Minibinder variants against an Enterococcus YdhG-like protein

The target was a YdhG-like domain-containing protein from Enterococcus.

Target sequence: MNIQANTIEELIDSSDHCELFQTLDHWMQDTFPELSRRLIASGTITFIGYGDLKNPADDIYTCLLSLAPQKNNISFYIGGEKNGQPILKSYEEHFAKSNVGKICLRLKNVKKLDFDILEAIVRDSIAWNEAN

Starting binder sequence: MSERLRRVVIEELRRLSRVFLEVFPRVARSVVEGYGRELMRSLDEEPEPLSESELLNRVNELFVFLFIKFDGMQ

In silico complex, binder last:
């Protein structure tokens, strides 16, 4: 997806899934206000990063979680592991198989969002980051 | 996946690899190519055919992941 944006609001407004994207971003801010929030723009790829994952080798931080606009969905990237597997593995049963990848969840419909499950996923990621 | 769609995916992989390596010049080209080959293998293993749009979505997903992974190495 080739979206050029200079602010998070501009990115959301330019996406093909503005209502879904805005709902997810607002929910992230309301539920996890402690997480840093920033626009990441690199070449033709632009997305929202949340939180900070410390690289233990370099003391350089990347984002812990991300929302990226795609043609067919909003991709929600989840950092971290649970029981030696990507966190999303533990939550596969709550989503259609085509919408759960190893590293990201593909969200397509604002009316089908299950915020209780999404909150559990994000809290597992935060807990993993705090322990590692 | 059809040969036409395979070519479309390979061309998009090449395009985004070039963009990525300009942003992250310290990352070896062979590392990016390895992720691309792994993606191609996973796409061939999909139980149901993916549309062109879905295939291009998967390429973009890979590169968002790579941008996240290498963010501190610009």
């Amino acid at each position: 997806m080739n979206i050029q944006a200079n602010t998070i609001e501009e990115l959301i407004d330019s996406s093909d899934h503005c209502e879904l994207f805005q709902t997810l971003d607002h929910w992230m801010q309301d539920t996890f206000p402690e997480l840093s929030r920033r626009l990441i723009a690199s070449g033709t790829i632009t997305f929202i990063g949340y939180g900070d994952l410390k690289n233990p080798a370099d003391d350089i931080y990347t984002c812990l979680l991300s929302l990226a606009p795609q043609k067919n969905n909003i991709s929600f990237y989840i950092g971290g592991e649970k029981n030696g597997q990507p966190i999303l593995k533990s939550y596969e049963e709550h989503f259609a198989k085509s919408n759960v990848g190893k590293i990201c969840l593909r969200l397509k419909n604002v009316k089908k969002l299950d915020f209780d499950i999404l909150e559990a996923i994000v809290r597992d990621s935060i807990a993993w980051n705090e322990a590692n | 996946m059809s040969e036409r769609l395979r070519r479309v995916v390979i061309e998009e992989l090449r395009r985004l690899s070039r963009v990525f390596l300009e942003v992250f010049p310290r990352v070896a080209r062979s590392v990016v190519e390895g992720y691309g080959r792994e993606l191609m293998r996973s796409l061939d293993e999909e139980p149901e055919p993916l549309s062109e749009s879905e295939l291009l979505n998967r390429v973009n997903e890979l590169f968002v992941f790579l941008f996240i992974k290498f963010d501190g190495m610009q």

All structures and binding outcomes described here were computed rather than measured.

The first mutant put tryptophan in place of Glu61, on the binder's third helix. The glutamate formed a salt bridge with target Arg106, lay against Cys104 and hydrogen-bonded through its backbone to Tyr77. With tryptophan introduced, binding was predicted to weaken sharply. The mutant could not be placed reliably on the target, probably reflecting the lost charge pair, the added bulk or both. The starting design remained the running best.

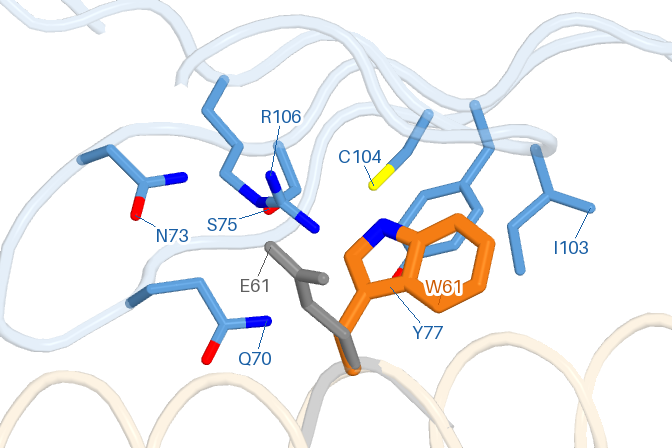
Tryptophan (orange) in place of binder Glu61 (gray), with target residues including Tyr77, Cys104 and Arg106 in blue. Throughout, dashed lines are the polar contacts of just the one model drawn; the description keeps to bonds found in a majority of the models.

Alanine went in place of Val23, a first-helix residue that grazed target Ser42. Adding it made little difference to predicted binding, and it was not kept. Alanine had no lasting contact, suggesting that the valine's light touch contributed little.

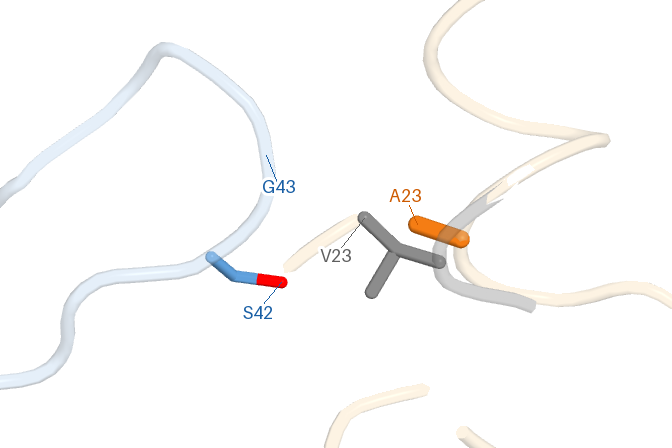
Alanine in place of binder Val23, with target Ser42 and Gly43.

Valine was tried in place of Phe67, which rested against target Ser42, Ile45 and Phe47 from the third helix. This variant gained predicted affinity and became the running best. Valine reached the same residues, so a smaller side chain may simply have fitted more easily against these target strands.

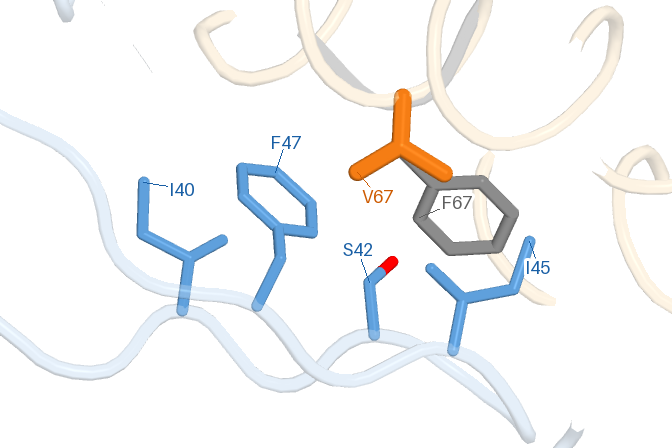
Valine in place of binder Phe67, with target Ile40, Ser42, Ile45 and Phe47.

The next mutant had threonine in place of Arg15, a first-helix residue in faint contact with target Asn2. With threonine present, modelled binding stayed about the same, and arginine was retained. Threonine made no consistent contact, and the position appeared peripheral.

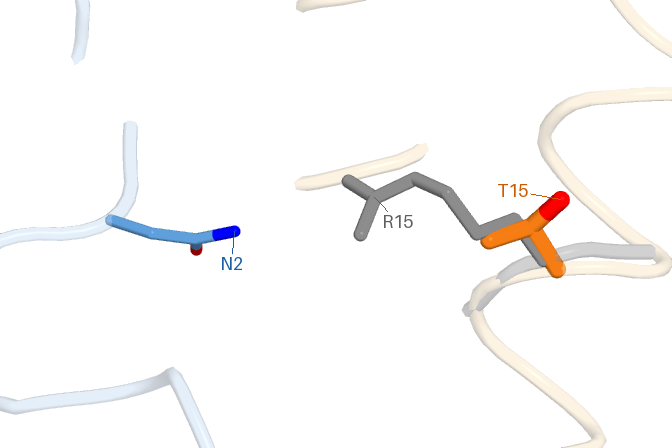
Threonine in place of binder Arg15, with target Asn2.

Arginine was placed at Lys69 in the third helix, where lysine had a salt bridge to target Asp59 and a main-chain hydrogen bond with Tyr61. The mutation was expected to leave binding much as it was, and lysine stayed. Arginine paired with target Asp58 instead, plausibly an even trade along an acidic stretch.

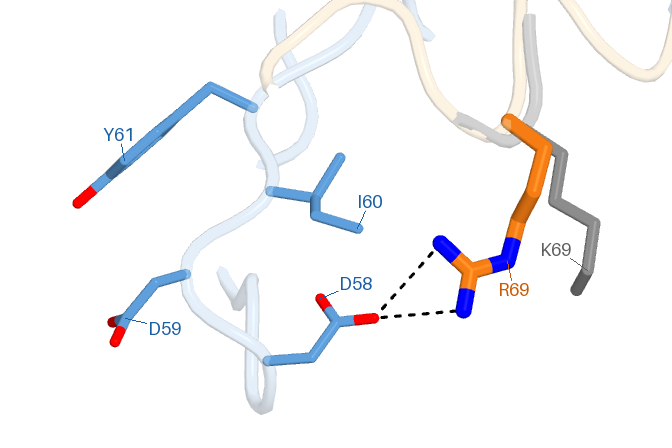
Arginine in place of binder Lys69, with target Asp58, Asp59 and Tyr61.

Arginine was also tried in place of Glu61, which contacted target Tyr77 and Cys104 and paired with Arg106. The variant suffered a large loss of predicted affinity and was dropped. No dependable bound arrangement emerged. A long, positive side chain would be expected to repel Arg106, and the similar result with tryptophan suggested that the site needed glutamate's charge, its size or both.

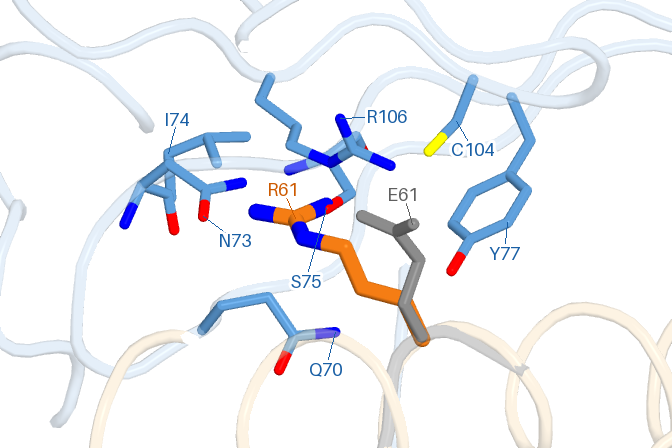
Arginine in place of binder Glu61, with target Tyr77, Cys104 and Arg106.

Asparagine went in place of Glu54, a third-helix residue that only brushed target Asn72. Once it was introduced, computed binding was essentially unchanged, so it was not carried forward. It added a hydrogen bond to Asn72, which may have done little more than replace one to water.

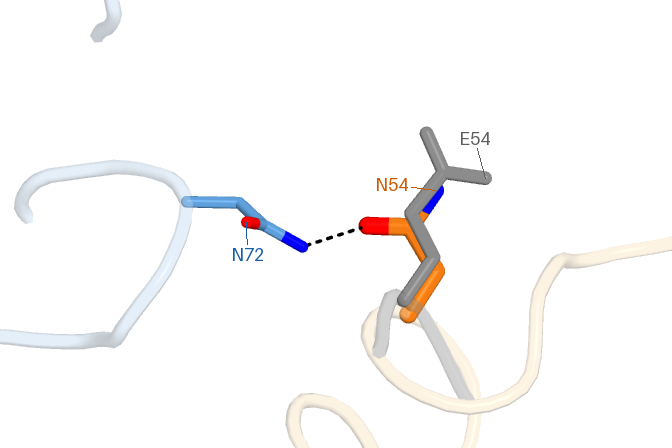
Asparagine in place of binder Glu54, with target Asn72.

One helical turn along, tyrosine was put in place of Asn57. The asparagine lay against target Asn72 and hydrogen-bonded to Asn73 and the backbone of Lys71. Adding tyrosine made predicted binding far weaker, and it was discarded. Tyrosine touched only Lys71, while binder Ser53 lost its hydrogen bond to target Asn72 and binder Val64 lost contact with target Ala68. The ring was probably too large for this loop and displaced the helix.

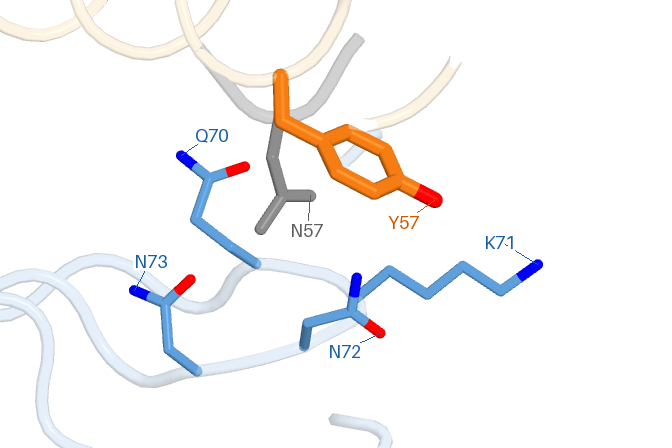
Tyrosine in place of binder Asn57, with target Gln70, Lys71, Asn72 and Asn73.

On the first helix, glutamate went in place of Leu16, which scarcely reached target Thr44. The variant gained modelled affinity and became the running best, with Val67 retained. Glutamate hydrogen-bonded to target Asn2. Binder Asn60 added contacts with target Met1 and Asn2, and binder Phe24 met target Ser42, although binder Val64 parted from target Ile45. A polar network around the target's amino terminus was the likely benefit.

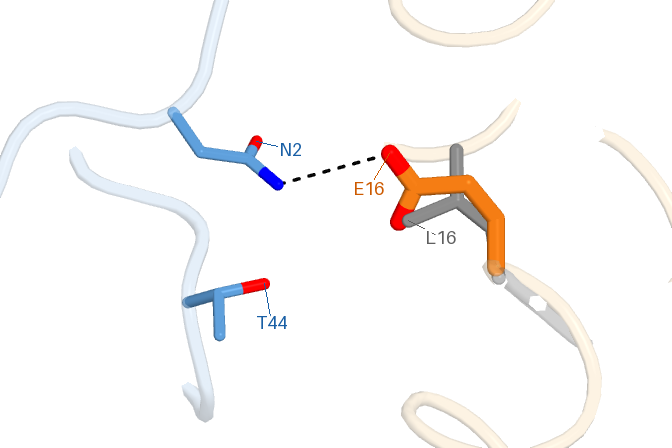
Glutamate in place of binder Leu16, with target Asn2 and Thr44.

Aspartate was then tried in place of Asn57, which engaged the target loop from Gln70 to Asn73. With this mutation introduced, binding was predicted to improve, and Asp57 joined Glu16 and Val67 in the running best. Aspartate gave up the bond to target Asn73 but hydrogen-bonded to the backbones of Lys71 and Asn72 and to the Asn72 side chain. Binder Glu54 also settled against Asn72. A compact acceptor of hydrogen bonds plausibly suited the loop's amide groups.

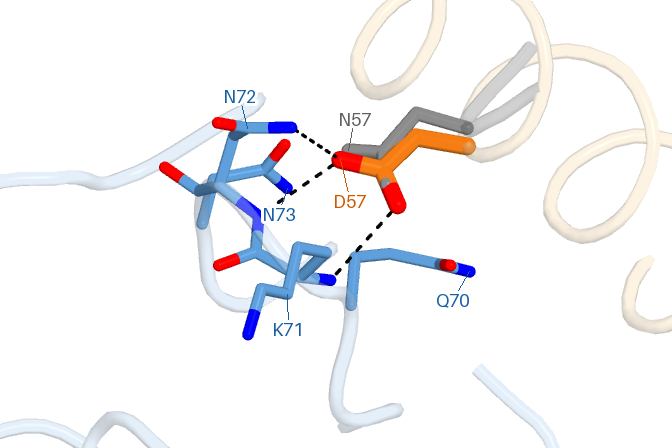
Aspartate in place of binder Asn57, with target Gln70, Lys71, Asn72 and Asn73.

In the binder's tail, isoleucine went in place of Asp71, which leaned on target Thr62. Adding it left predicted binding about level, and aspartate stayed. Isoleucine made the same contact, which apparently had no preference for a hydrophobic partner.

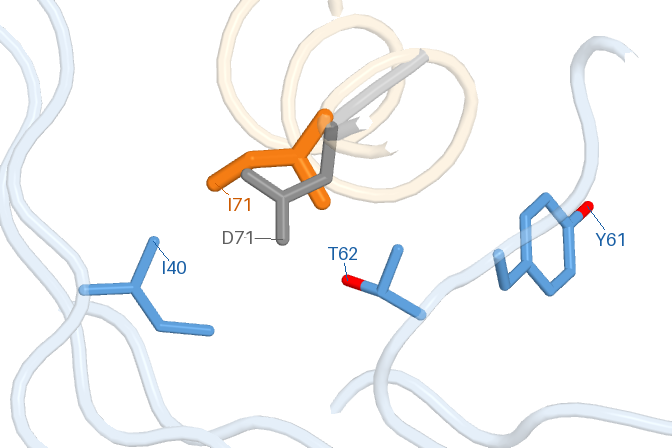
Isoleucine in place of binder Asp71, with target Ile40, Tyr61 and Thr62.

Tryptophan was put in place of Arg58 on the third helix. The arginine hydrogen-bonded to the backbone of target Ser98 and lay against Arg106 despite their like charges. The variant roughly kept its predicted affinity and was not adopted. Tryptophan still met Arg106, and binder Ser42, Glu61 and Phe65 gained contacts with target Lys102, Ser75 and Tyr77, respectively. Losing the Ser98 bond may have offset these additions and the relief of repulsion.

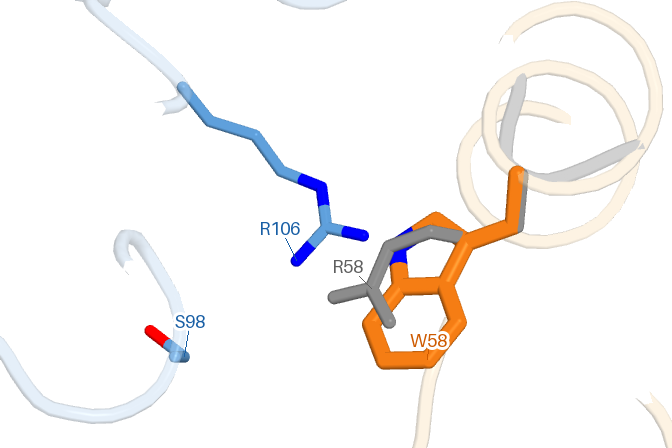
Tryptophan in place of binder Arg58, with target Ser98 and Arg106.

Another mutant had threonine in place of Asp57, which touched target Gln70 and hydrogen-bonded to Lys71 and Asn72. With threonine introduced, computed binding stayed about the same, and aspartate was retained. Threonine contacted only Gln70, and binder Ser53 and Glu54 each lost an interaction with target Asn72. The contacts did not explain this tolerance, which suggested that compactness mattered here and that aspartate's charge and hydrogen bonds were dispensable.

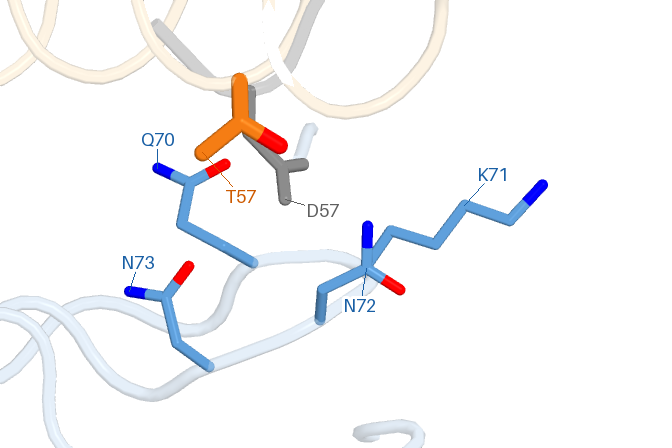
Threonine in place of binder Asp57, with target Gln70, Lys71, Asn72 and Asn73.

Asparagine went in place of Val67, which sat against target Ser42, Ile45 and Phe47. Adding it made no clear difference to modelled binding, so valine stayed. Asparagine exchanged that packing for a hydrogen bond to target Ser42, and binder Glu61 gained packing against target Tyr77. Alongside the phenylalanine comparison, this pointed to modest size mattering more than hydrophobicity.

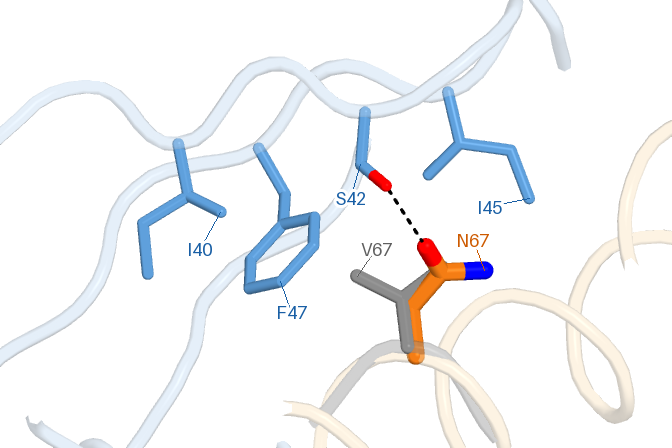
Asparagine in place of binder Val67, with target Ser42, Ile45 and Phe47.

Valine was tried in place of Gly72, a tail residue that skimmed target Ile60. The variant held about the same predicted affinity and was set aside. Valine rested on target Thr62 and binder Glu61 packed against target Tyr77, but binder Glu38 lost its salt bridge to target Lys102. These changes may have cancelled out.

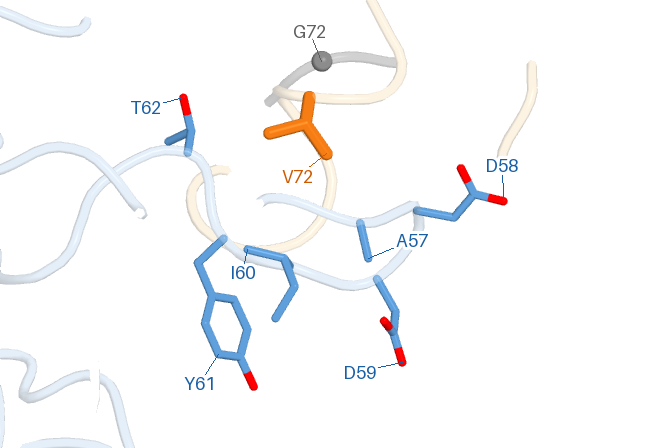
Valine in place of binder Gly72, with target Ile60, Tyr61 and Thr62.

At the binder's carboxyl terminus, valine went in place of Gln74, which had only a glancing contact with target Ser42. With it introduced, binding was predicted to stay much the same, and glutamine was kept. Valine found no stable partner and binder Asp71 left target Thr62, consistent with a tail that contributed little.

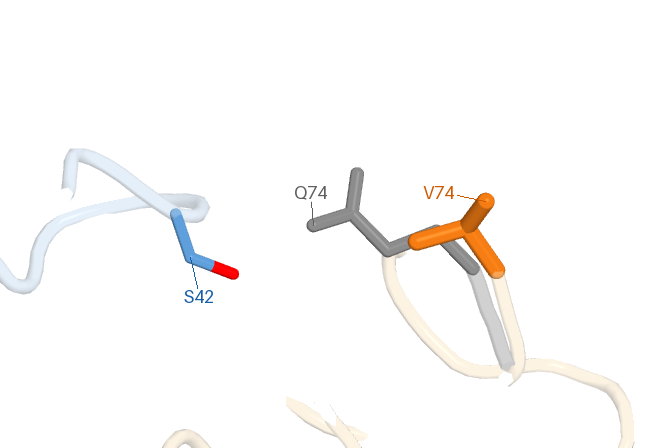
Valine in place of binder Gln74, with target Ser42.

Tyrosine was put in place of Arg58, which bonded to the target's Ser98 backbone and lay beside Arg106. Adding it left expected binding about the same, and the running best stood. Tyrosine both packed against and hydrogen-bonded to Arg106, and binder Glu61 met target Ser75. As with tryptophan, a more compatible neighbor for Arg106 may only have compensated for the lost Ser98 bond.

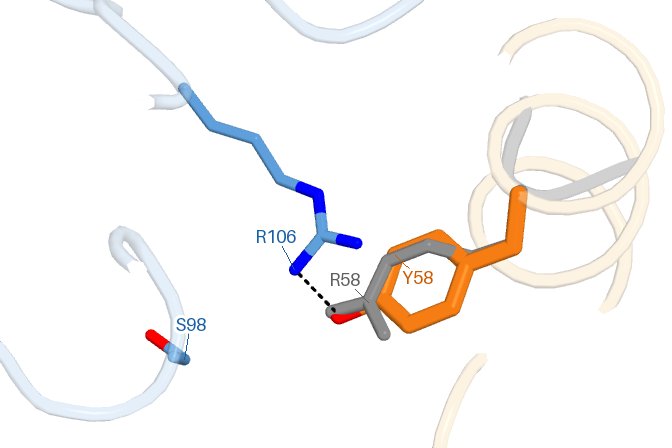
Tyrosine in place of binder Arg58, with target Ser98 and Arg106.

The best design overall carried glutamate in place of Leu16, aspartate in place of Asn57 and valine in place of Phe67. Its predicted binding was far better than that of the starting design, and its interface was modelled with confidence.

Final binder sequence: MSERLRRVVIEELRRESRVFLEVFPRVARSVVEGYGRELMRSLDEEPEPLSESELLDRVNELFVFLVIKFDGMQ

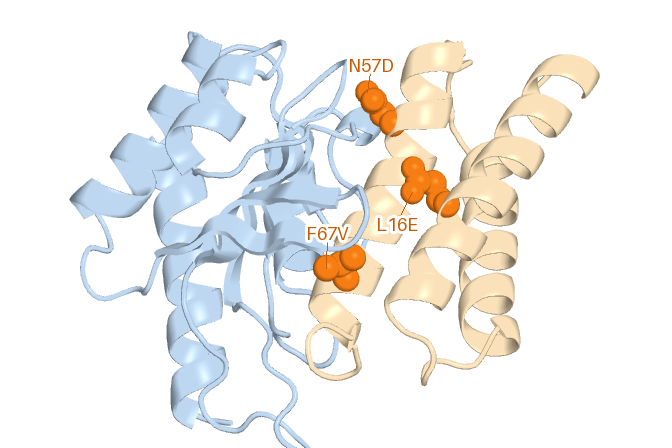
The final complex, with the target in pale blue, the binder in pale orange and the mutated side chains Glu16, Asp57 and Val67 as orange spheres.

The predictions favored an interface carried by the binder's third helix, with glutamate at position 61 facing target Arg106. They favored a compact polar residue, aspartate or threonine, at position 57 against the target's Gln70 to Asn73 loop, and a modest side chain, valine or asparagine, at position 67 near target Ser42. On the first helix, glutamate was preferred to leucine at position 16, within reach of target Asn2. Binder Val64, Phe65 and Ile68 together covered target Phe47, Ala68, Tyr77 and Ile103, while binder Ser53 and Asn60 supplied hydrogen bonds, though none of these positions was varied.

The changes to avoid, according to the predictions, were bulky or positive residues at binder position 61 and aromatic rings at 57 or, less severely, 67. The mutations tried at binder positions 15, 23, 54, 58, 69, 71, 72 and 74 left predicted binding about the same, even where they added contacts.